Reading a Nanobody Interface on a Site-Specific Integrase

The target, a site-specific integrase from Cyclobacteriaceae, or possibly one domain of it: MTQNELDGLFNLDLSKDKRLDQVRDVFCFSCVTGFRYSDLEQLRREHIKEREIRLTIKKTKEALIVPLNVYSKLILEKYKERAYPLPVISNQKFNKYIKELCEKAEINEPLEIIRFRGAEKISKIYPKYKVISAHTGRKTFATLSLEKGIPAETVMKITGHADYKSFQRYVKVTEERKRNEMQKAWGAP

The starting binder, a nanobody of 123 residues: QVQLQESGGGLVQAGGSLRLSCAASGRLSNLFLMGWFRQAPGKEREFVTAIYRRNGKTNYADSVKGRFTISRDNAKNTAYLQMNSLKPEDTAVYYCAGRYHVLDEDPTSMEYWGQGTQVTVSS

Modelled complex:
């Protein structure tokens, strides 16, 4: 997701729809922390420190240290009276409601999805909201952090990526997005 | 295009009150931050107050604390500045300002500006 789309979701008035209001906050939290769904589900108040979140990944036993920011602080403040820091629902419902949320936010630009069946190229066009899922939050964190000039090595430590090769796809997406913004700002042939 | 439209400026005697309004139009009615700045003749523009959309938290310049109150009506996409106990030194052009982007914690960092409305406080 772009910076404008993230801020659009964060600013969207969902006061009349508690289900989507909570899904928006959890999804935006993923976008600004890089947490996967499993990390969101295991998050507890003892993990939240004054300036950062400290969480041990169950699978790798590695510690994640994720700085707090304006977004994460405001989300955590909203839910400060709950037993758990975030109102996390099942992964299946979360993925379904993220698509409903993004449709309501008019995140609907056409995206071409290309895949191969043997040598045959298969291309389908979807509105963007249909291809957004729980994993999109972590992807958004990585790409936006790189766009803000945070070094790839630093972003990898926050997200827990072990090597640059697995991370390189976010670098490529960031470069494509930079090219498109230059075209918008300066025009394209 | 985003437009911030101020209203409610005018002439008032010292000790009086005045209420300014700022209407935001279009899709940017969900601004993360709205606020007011002012510029007196021969001075630089200065921060007066701001209010966050999400939690309603407010910030005030020291010179206006206790006298000025910012509020926000999200349904009308409008911010208000209630100015009480006005002093001649409050005489300025008052600018509505807004920010869409969340990233900056600075309540004075603004992206959109109104045209301004004159407030004159006579002694």
């Amino acid at each position: 997701m772009t910076q404008n789309e993230l801020d659009g979701l964060f600013n969207l008035d969902l006061s009349k729809d508690k289900r989507l209001d909570q899904v928006r906050d959890v999804f935006c939290f993923s976008c600004v922390t890089g947490f996967r769904y499993s990390d969101l589900e295991q998050l507890r108040r003892e993990h939240i420190k004054e300036r950062e979140i400290r969480l041990t990944i169950k699978k790798t036993k590695e510690a994640l240290i994720v700085p707090l920011n304006v977004y994460s602080k405001l989300i955590l403040e909203k839910y400060k009276e709950r037993a758990y820091p975030l109102p996390v629902i099942s992964n299946q419902k979360f993925n379904k409601y993220i698509k409903e949320l993004c449709e309501k936010a008019e995140i609907n630009e056409p995206l071409e999805i290309i895949r191969f069946r043997g040598a045959e190229k298969i291309s389908k066009i979807y509105p963007k909201y249909k291809v957004i899922s729980a994993h999109t939050g972590r992807k958004t964190f990585a790409t936006l952090s790189l766009e803000k000039g945070i070094p790839a090595e630093t972003v990898m430590k926050i997200t827990g990526h072990a090597d640059y090769k697995s991370f390189q796809r976010y670098v490529k997406v960031t470069e494509e997005r930079k090219r498109n913004e230059m075209q918008k700002a300066w025009g394209a042939p | 295009q985003v437009q911030l439209q101020e209203s409610g400026g005018g002439l008032v005697q010292a000790g009086g009150s005045l209420r300014l309004s700022c209407a935001a139009s279009g899709r940017l009615s969900n601004l993360f931050l709205m606020g007011w700045f002012r510029q007196a003749p021969g001075k630089e523009r200065e921060f007066v107050t701001a209010i966050y959309r999400r939690n309603g938290k407010t910030n005030y310049a020291d010179s206006v604390k206790g006298r000025f109150t910012i509020s926000r009506d999200n349904a009308k996409n409008t911010a208000y500045l209630q100015m009480n106990s006005l002093k001649p030194e409050d005489t300025a052009v008052y600018y509505c300002a807004g920010r869409y982007h969340v990233l900056d914690e600075d309540p004075t960092s603004m992206e959109y500006w109104g045209q301004g409305t004159q407030v004159t406080v006579s002694s």

The site is largely helical. It includes the target's Asp7, Phe10 and Asn11, the nonpolar side chains of Val70, Tyr71 and Leu74, and the charged Arg24, Asp25 and Lys78, with Glu106 on a loop. The nanobody meets it with all three CDR loops, numbered here sequentially rather than by an antibody scheme. Every structure and binding effect that follows is inferred by computation, not observed. Each design is built on and compared with the best so far, the incumbent.

Q: What does Arg27Leu/Arg54Gly/Glu105Val do to the starting nanobody?

A: It is predicted to impair binding severely. Each replacement removes a salt bridge: Arg27 in CDR1 to the target's Glu106, Arg54 in CDR2 to its Asp25, and Glu105 in CDR3 to its Lys73. Arg54 also lies against the target's Phe10 and Leu74, though close to the like charges of Arg24 and Lys78. None of the new residues makes a steady contact, and the binder's Leu103 settling on the target's Tyr71 seems poor compensation.

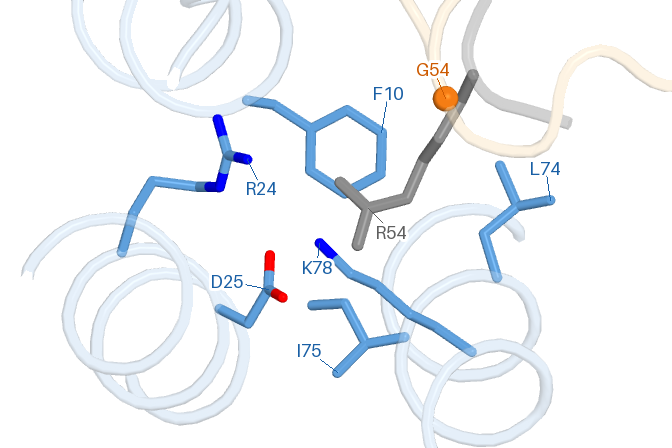
Arg54Gly near the target's Phe10, Asp25 and Leu74, with the old side chain gray, the new one orange and target residues blue. Dashes in these pictures mark polar contacts in a single prediction; the text counts only contacts that most of the models share.

Q: How does Arg53Tyr/His101Arg/Val102Arg compare?

A: It underperforms badly in silico and cannot be placed reliably on the target. In the incumbent, Arg53 hydrogen-bonds to the backbone of the target's Asn11, His101 to its Asn4, and Val102 nestles among its Asp7, Phe10, Val70 and Tyr71. A long, charged arginine plausibly fits that mostly nonpolar spot poorly, but the other replacements may share the blame.

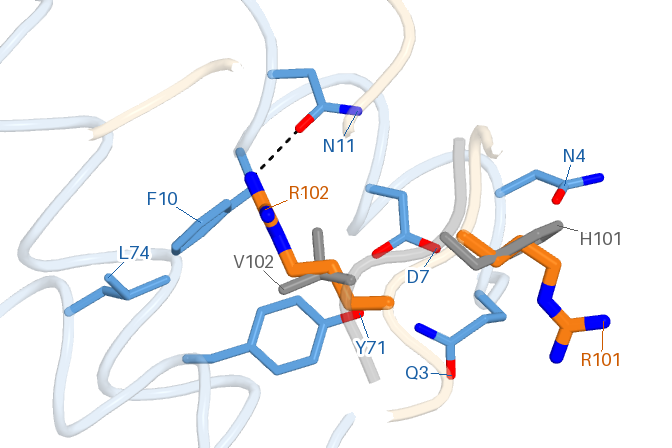
Val102Arg and His101Arg beside the target's Asn4, Asp7, Phe10 and Tyr71.

Q: What about Phe32Met/Arg53Ile/Arg54Val?

A: This is expected to hurt greatly, and the binding orientation becomes uncertain. Phe32 in CDR1 normally rests on the target's Leu74, and methionine trades its rigid ring for a flexible chain. Isoleucine and valine cannot supply the hydrogen bond and salt bridge of the CDR2 arginines.

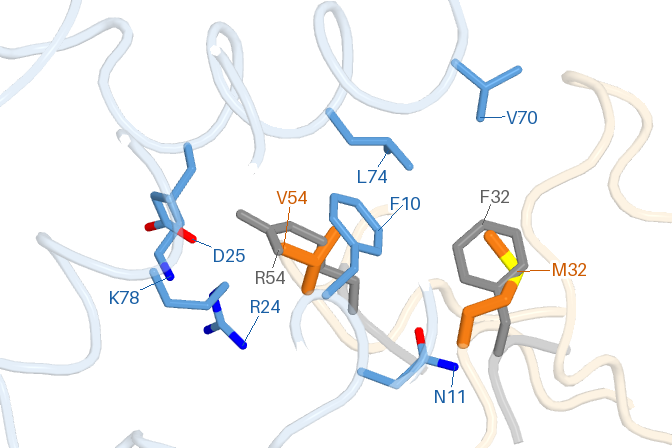
Arg54Val and Phe32Met near the target's Phe10, Asp25 and Leu74.

Q: And Phe32Asn/Arg54Gly?

A: The pair is predicted to be very damaging, with no dependable model of the complex. Both original side chains cover the target's Leu74. A small amide and a glycine would probably leave it exposed, while also giving up the salt bridge to the target's Asp25.

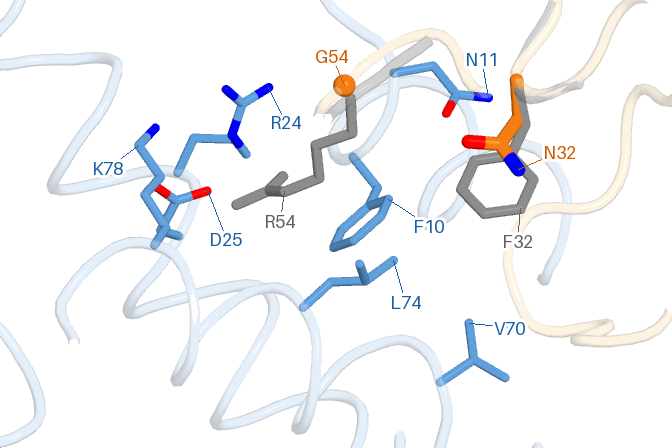
Arg54Gly and Phe32Asn, laid onto the earlier design's pose, near the target's Phe10, Asp25 and Leu74.

Q: What follows from Phe32Ala/Tyr100His/Leu103Ala?

A: A large loss of binding is predicted. Ala32 only grazes the target's Asn11 and does not reach Leu74. In CDR3, His100 keeps tyrosine's packing on the target's Asp7 and its backbone hydrogen bond to Asn11, but loses the bonds to the backbone of Asn4 and Gly8. Ala103 does rest on the target's Tyr71, yet the binder's Arg54, Val102 and Glu105 all shed contacts, suggesting a wider loosening.

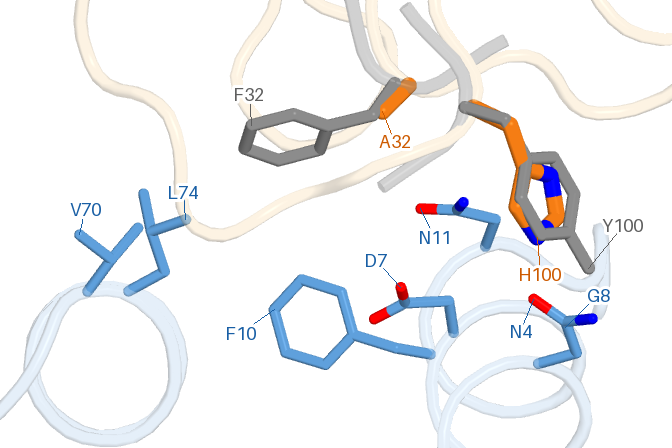
Tyr100His and Phe32Ala with the target's Asn4, Asp7, Asn11 and Leu74.

Q: Where does Arg27Tyr/Val102Tyr land?

A: It falls far below the incumbent in silico, and its placement is unresolved. Tyrosine at 27 has no charge to pair with the target's Glu106. At 102, its ring may be too large for the space valine occupies by the target's Phe10 and Tyr71.

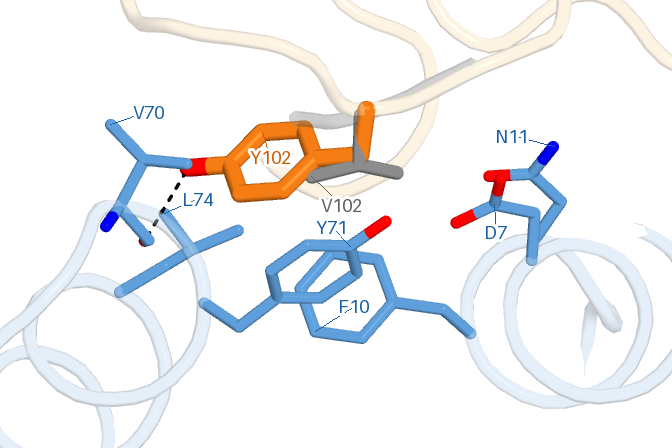
Val102Tyr among the target's Asp7, Phe10, Val70 and Tyr71.

Q: What is the effect of Leu31Phe/Asn55Asp/His101Lys?

A: It is predicted to improve binding, and this design becomes the incumbent. The new residues make only glancing contact: Phe31 with the target's Asn11, Asp55 with Leu74, and Lys101 with Asp7. Their neighbours gain, however, as the binder's Asn30 and Arg53 engage the target's Asn11 more closely and Tyr100 packs on its Gly8. Better seating may outweigh the losses, which include His101's hydrogen bond, Arg54's contact with Leu74 and Glu105's salt bridge. No single replacement can be credited.

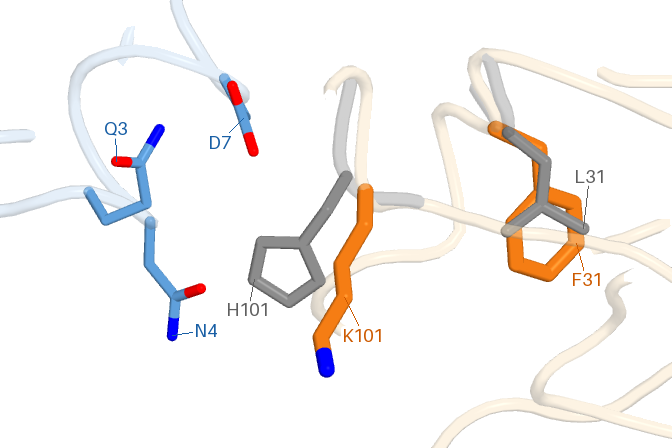
His101Lys and Leu31Phe, shown with the target's Gln3, Asn4 and Asp7.

Q: How does Phe32Ile/Val102Leu fare?

A: It is expected to hurt considerably, and no convincing complex emerges. The incumbent's Phe32 lies on the target's Phe10 and Leu74, and Val102 also touches Phe10. Both replacements stay hydrophobic, so shape seems to matter here as well as oiliness.

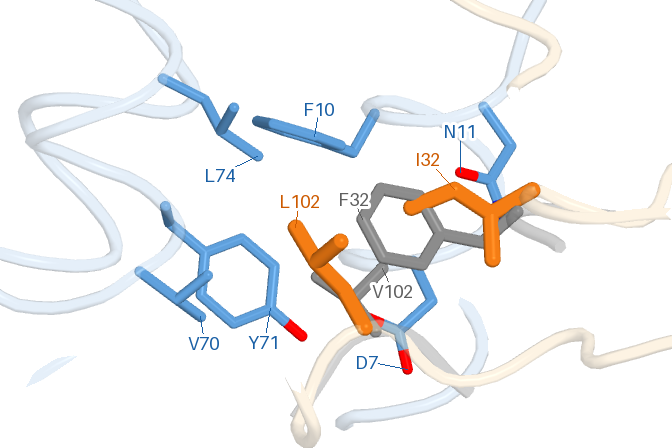
Val102Leu and Phe32Ile near the target's Phe10, Tyr71 and Leu74.

Q: What happens with Arg54Trp/Val102Trp?

A: Binding is predicted to be heavily impaired, with the nanobody's position left in doubt. Both original residues contact the target's Phe10, and tryptophans may crowd it. Trp54 also cannot form arginine's salt bridge with the target's Asp25.

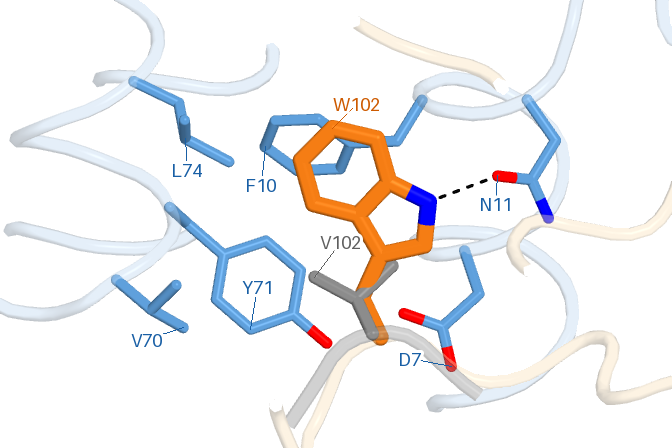
Val102Trp among the target's Asp7, Phe10, Val70 and Tyr71.

Q: Does Tyr100Leu/Leu103Trp shift the balance?

A: It underperforms in silico, though less drastically. Leu100 retains the backbone hydrogen bond to the target's Asn11 but drops tyrosine's contacts with Asn4, Asp7 and Gly8. Trp103 keeps the packing on the target's Tyr71 and reaches Gln3, while the binder's Arg27 recovers a salt bridge to the target's Glu106. With gains and losses mixed, the cause is unclear.

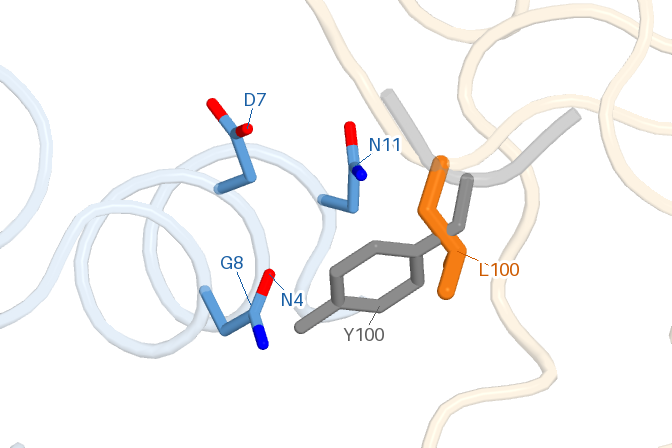
Tyr100Leu beside the target's Asn4, Asp7, Gly8 and Asn11.

Q: What of Val102Arg/Leu103Ile?

A: This is predicted to be strongly damaging and yields no trustworthy pose. Isoleucine alters the branching of a side chain that leans on the target's Tyr71. Arginine is the likelier culprit, since it again puts bulk and charge into valine's spot, but it is not tested alone.

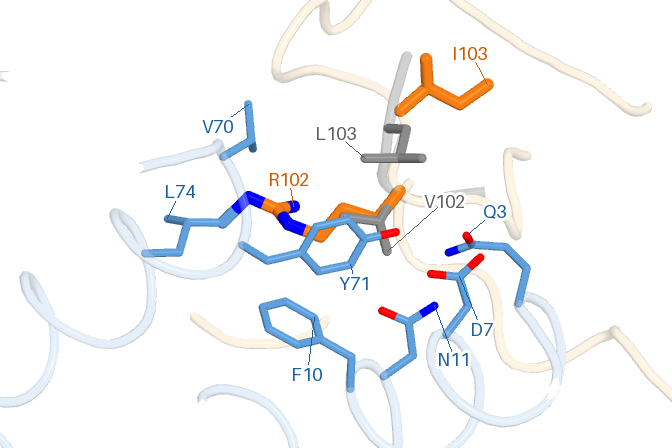
Val102Arg and Leu103Ile near the target's Asp7, Phe10 and Tyr71.

Q: How does Lys101Ile/Leu103Met perform?

A: It underperforms by a wide margin in silico. Ile101 brushes the target's Asp7 as lysine does, and Met103 rests on its Tyr71 as leucine does. A positive charge near Asp7 is gone, but the contacts do not explain so large a drop.

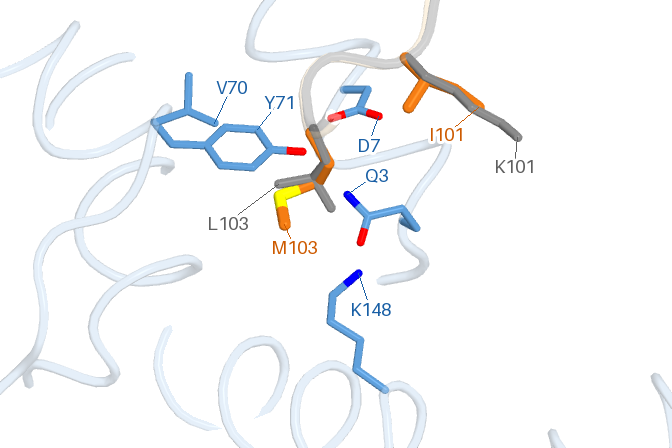
Leu103Met and Lys101Ile by the target's Gln3, Asp7 and Tyr71.

Q: What comes of Phe31Tyr/Phe32Tyr/Arg54Lys?

A: These replacements are expected to hurt a great deal. Tyr31 remains peripheral, but Tyr32 leaves the target's Phe10 and Leu74 for Asn11, perhaps because its hydroxyl suits a nonpolar patch poorly. Lys54 still packs on the target's Phe10 and hydrogen-bonds to its backbone, yet it loses the Asp25 salt bridge while staying near the positive Arg24. Keeping the charge need not keep the pairing.

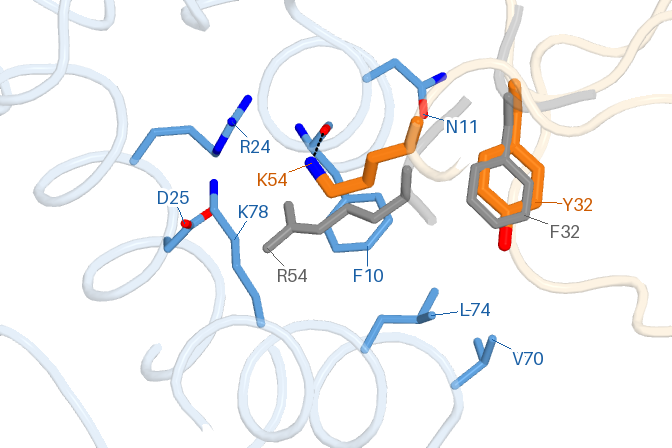
Arg54Lys and Phe32Tyr with the target's Phe10, Asn11, Arg24, Asp25 and Leu74.

Q: And Phe32Leu/Arg54Gln?

A: The predicted damage is large, and the binding mode is uncertain. Leucine offers less surface than phenylalanine to the target's Phe10 and Leu74. Glutamine would ease repulsion from the target's Arg24 and Lys78, but at the price of the Asp25 salt bridge.

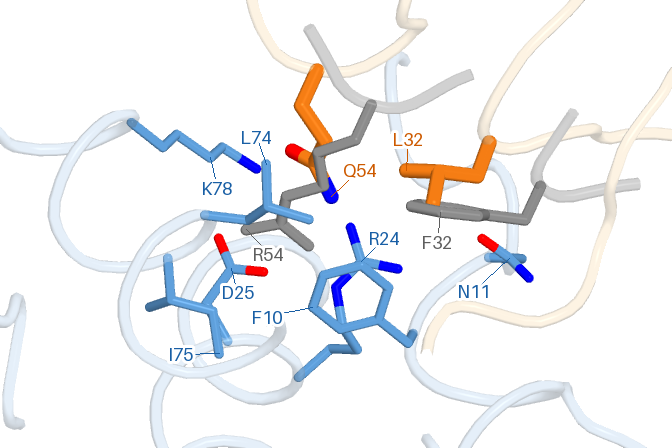
Arg54Gln and Phe32Leu near the target's Phe10, Arg24, Asp25, Leu74 and Lys78.

Q: What does Phe32Ile/Tyr100Asp bring?

A: It is predicted to impair binding sharply and leaves no well-defined complex. The ring at 32 is removed from the target's Phe10 and Leu74 once more. Aspartate also puts a negative charge where tyrosine lies against the target's Asp7, which may add repulsion.

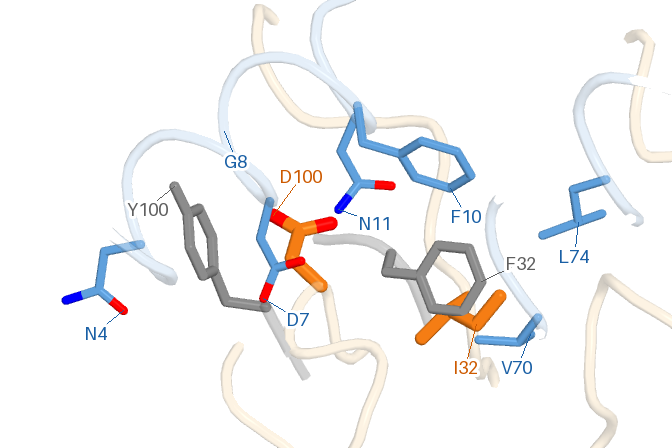
Tyr100Asp and Phe32Ile near the target's Asp7, Phe10, Asn11 and Leu74.

Q: How does Leu28Gly/Tyr100Phe measure up?

A: It outperforms the incumbent in silico and takes its place. Phe100 loses tyrosine's hydrogen bonds to the target's Asn4 and Gly8, but keeps the packing there and on Asp7, along with the backbone bond to Asn11. The hydroxyl therefore looks dispensable. Position 28 has no steady contact before or after, though glycine may let CDR1 adjust. The binder's Arg27 regains its salt bridge to the target's Glu106, and Arg54 and Asp55 close onto the target's Leu74.

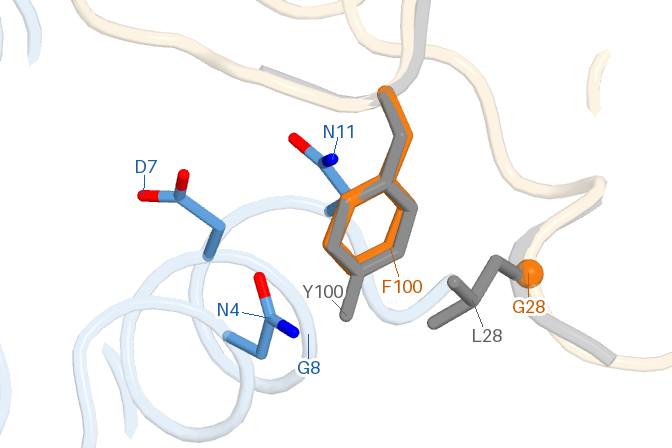
Tyr100Phe and Leu28Gly, shown with the target's Asn4, Asp7, Gly8 and Asn11.

Q: What is the result of Phe31Ile/Val102Pro?

A: A steep decline in binding is expected. Ile31, like phenylalanine, only skims the target's Asn11. Pro102 preserves the packing on the target's Asp7, Phe10 and Tyr71, but it lacks an amide hydrogen, and valine's backbone hydrogen bond to Asp7 disappears. CDR2 also loses packing on the target's Asn11 and Leu74, so the disturbance appears to spread.

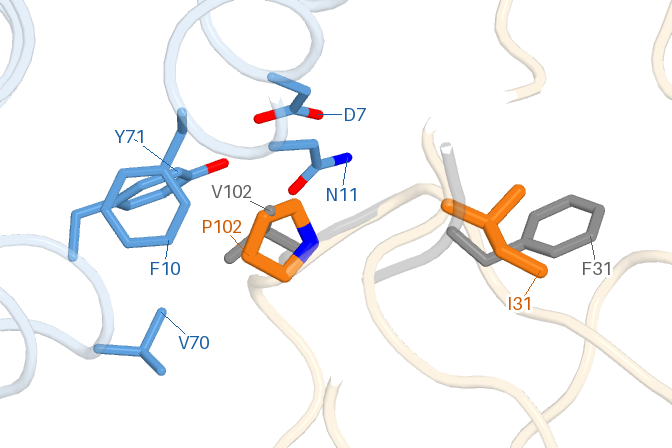
Val102Pro and Phe31Ile near the target's Asp7, Phe10, Asn11 and Tyr71.

Q: What does Phe100Arg/Asp104Glu do?

A: It is predicted to be advantageous, and both replacements are kept. Arg100 holds the backbone hydrogen bond to the target's Asn11 but gives up the ring's packing on Asn4, Asp7 and Gly8. The binder's Asn30 also loses its backbone bond to Asn11, and position 104 has no steady contact either way. The contacts do not account for the gain; longer-range attraction between arginine and the target's Asp7 is only a possibility.

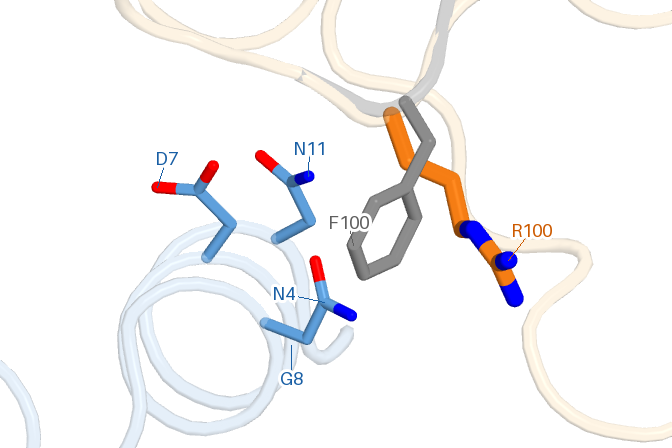
Phe100Arg beside the target's Asn4, Asp7, Gly8 and Asn11.

That incumbent is the best design overall. It carries Leu28Gly/Leu31Phe/Asn55Asp/Tyr100Arg/His101Lys/Asp104Glu relative to the start, has a confidently modelled interface, and is predicted to bind far better.

Its sequence is: QVQLQESGGGLVQAGGSLRLSCAASGRGSNFFLMGWFRQAPGKEREFVTAIYRRDGKTNYADSVKGRFTISRDNAKNTAYLQMNSLKPEDTAVYYCAGRRKVLEEDPTSMEYWGQGTQVTVSS

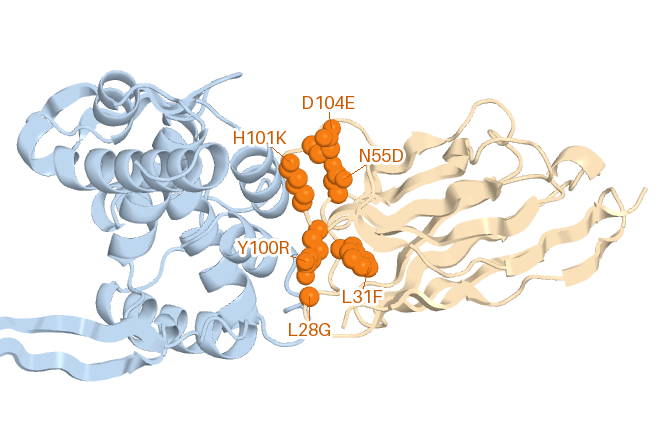
The whole final complex, with the target pale blue, the binder pale orange and side chains that differ from the start as orange spheres.

What, then, does this target want? The predictions favor a close fit over its Phe10, Tyr71 and Leu74. On the binder, that means phenylalanine at 32, a compact valine at 102 with its backbone free to bond to the target's Asp7, and arginine at 54 to combine packing with a salt bridge to the target's Asp25. Every design that alters one of these three fares far worse in silico, although none is changed alone.

Around that core, the predictions favor keeping the binder's Arg27 by the target's Glu106, Arg53 on its Asn11 and Leu103 on its Tyr71. Position 100 keeps a backbone bond to the target's Asn11 and accommodates tyrosine, phenylalanine or arginine, while designs with histidine, leucine or aspartate there fall behind. The modelled gains come from changes at this position and around the rim. They argue for exploring those edges while avoiding bulk, charge or proline at 102, a smaller or more polar side chain at 32, and any replacement at 54 that gives up the salt bridge.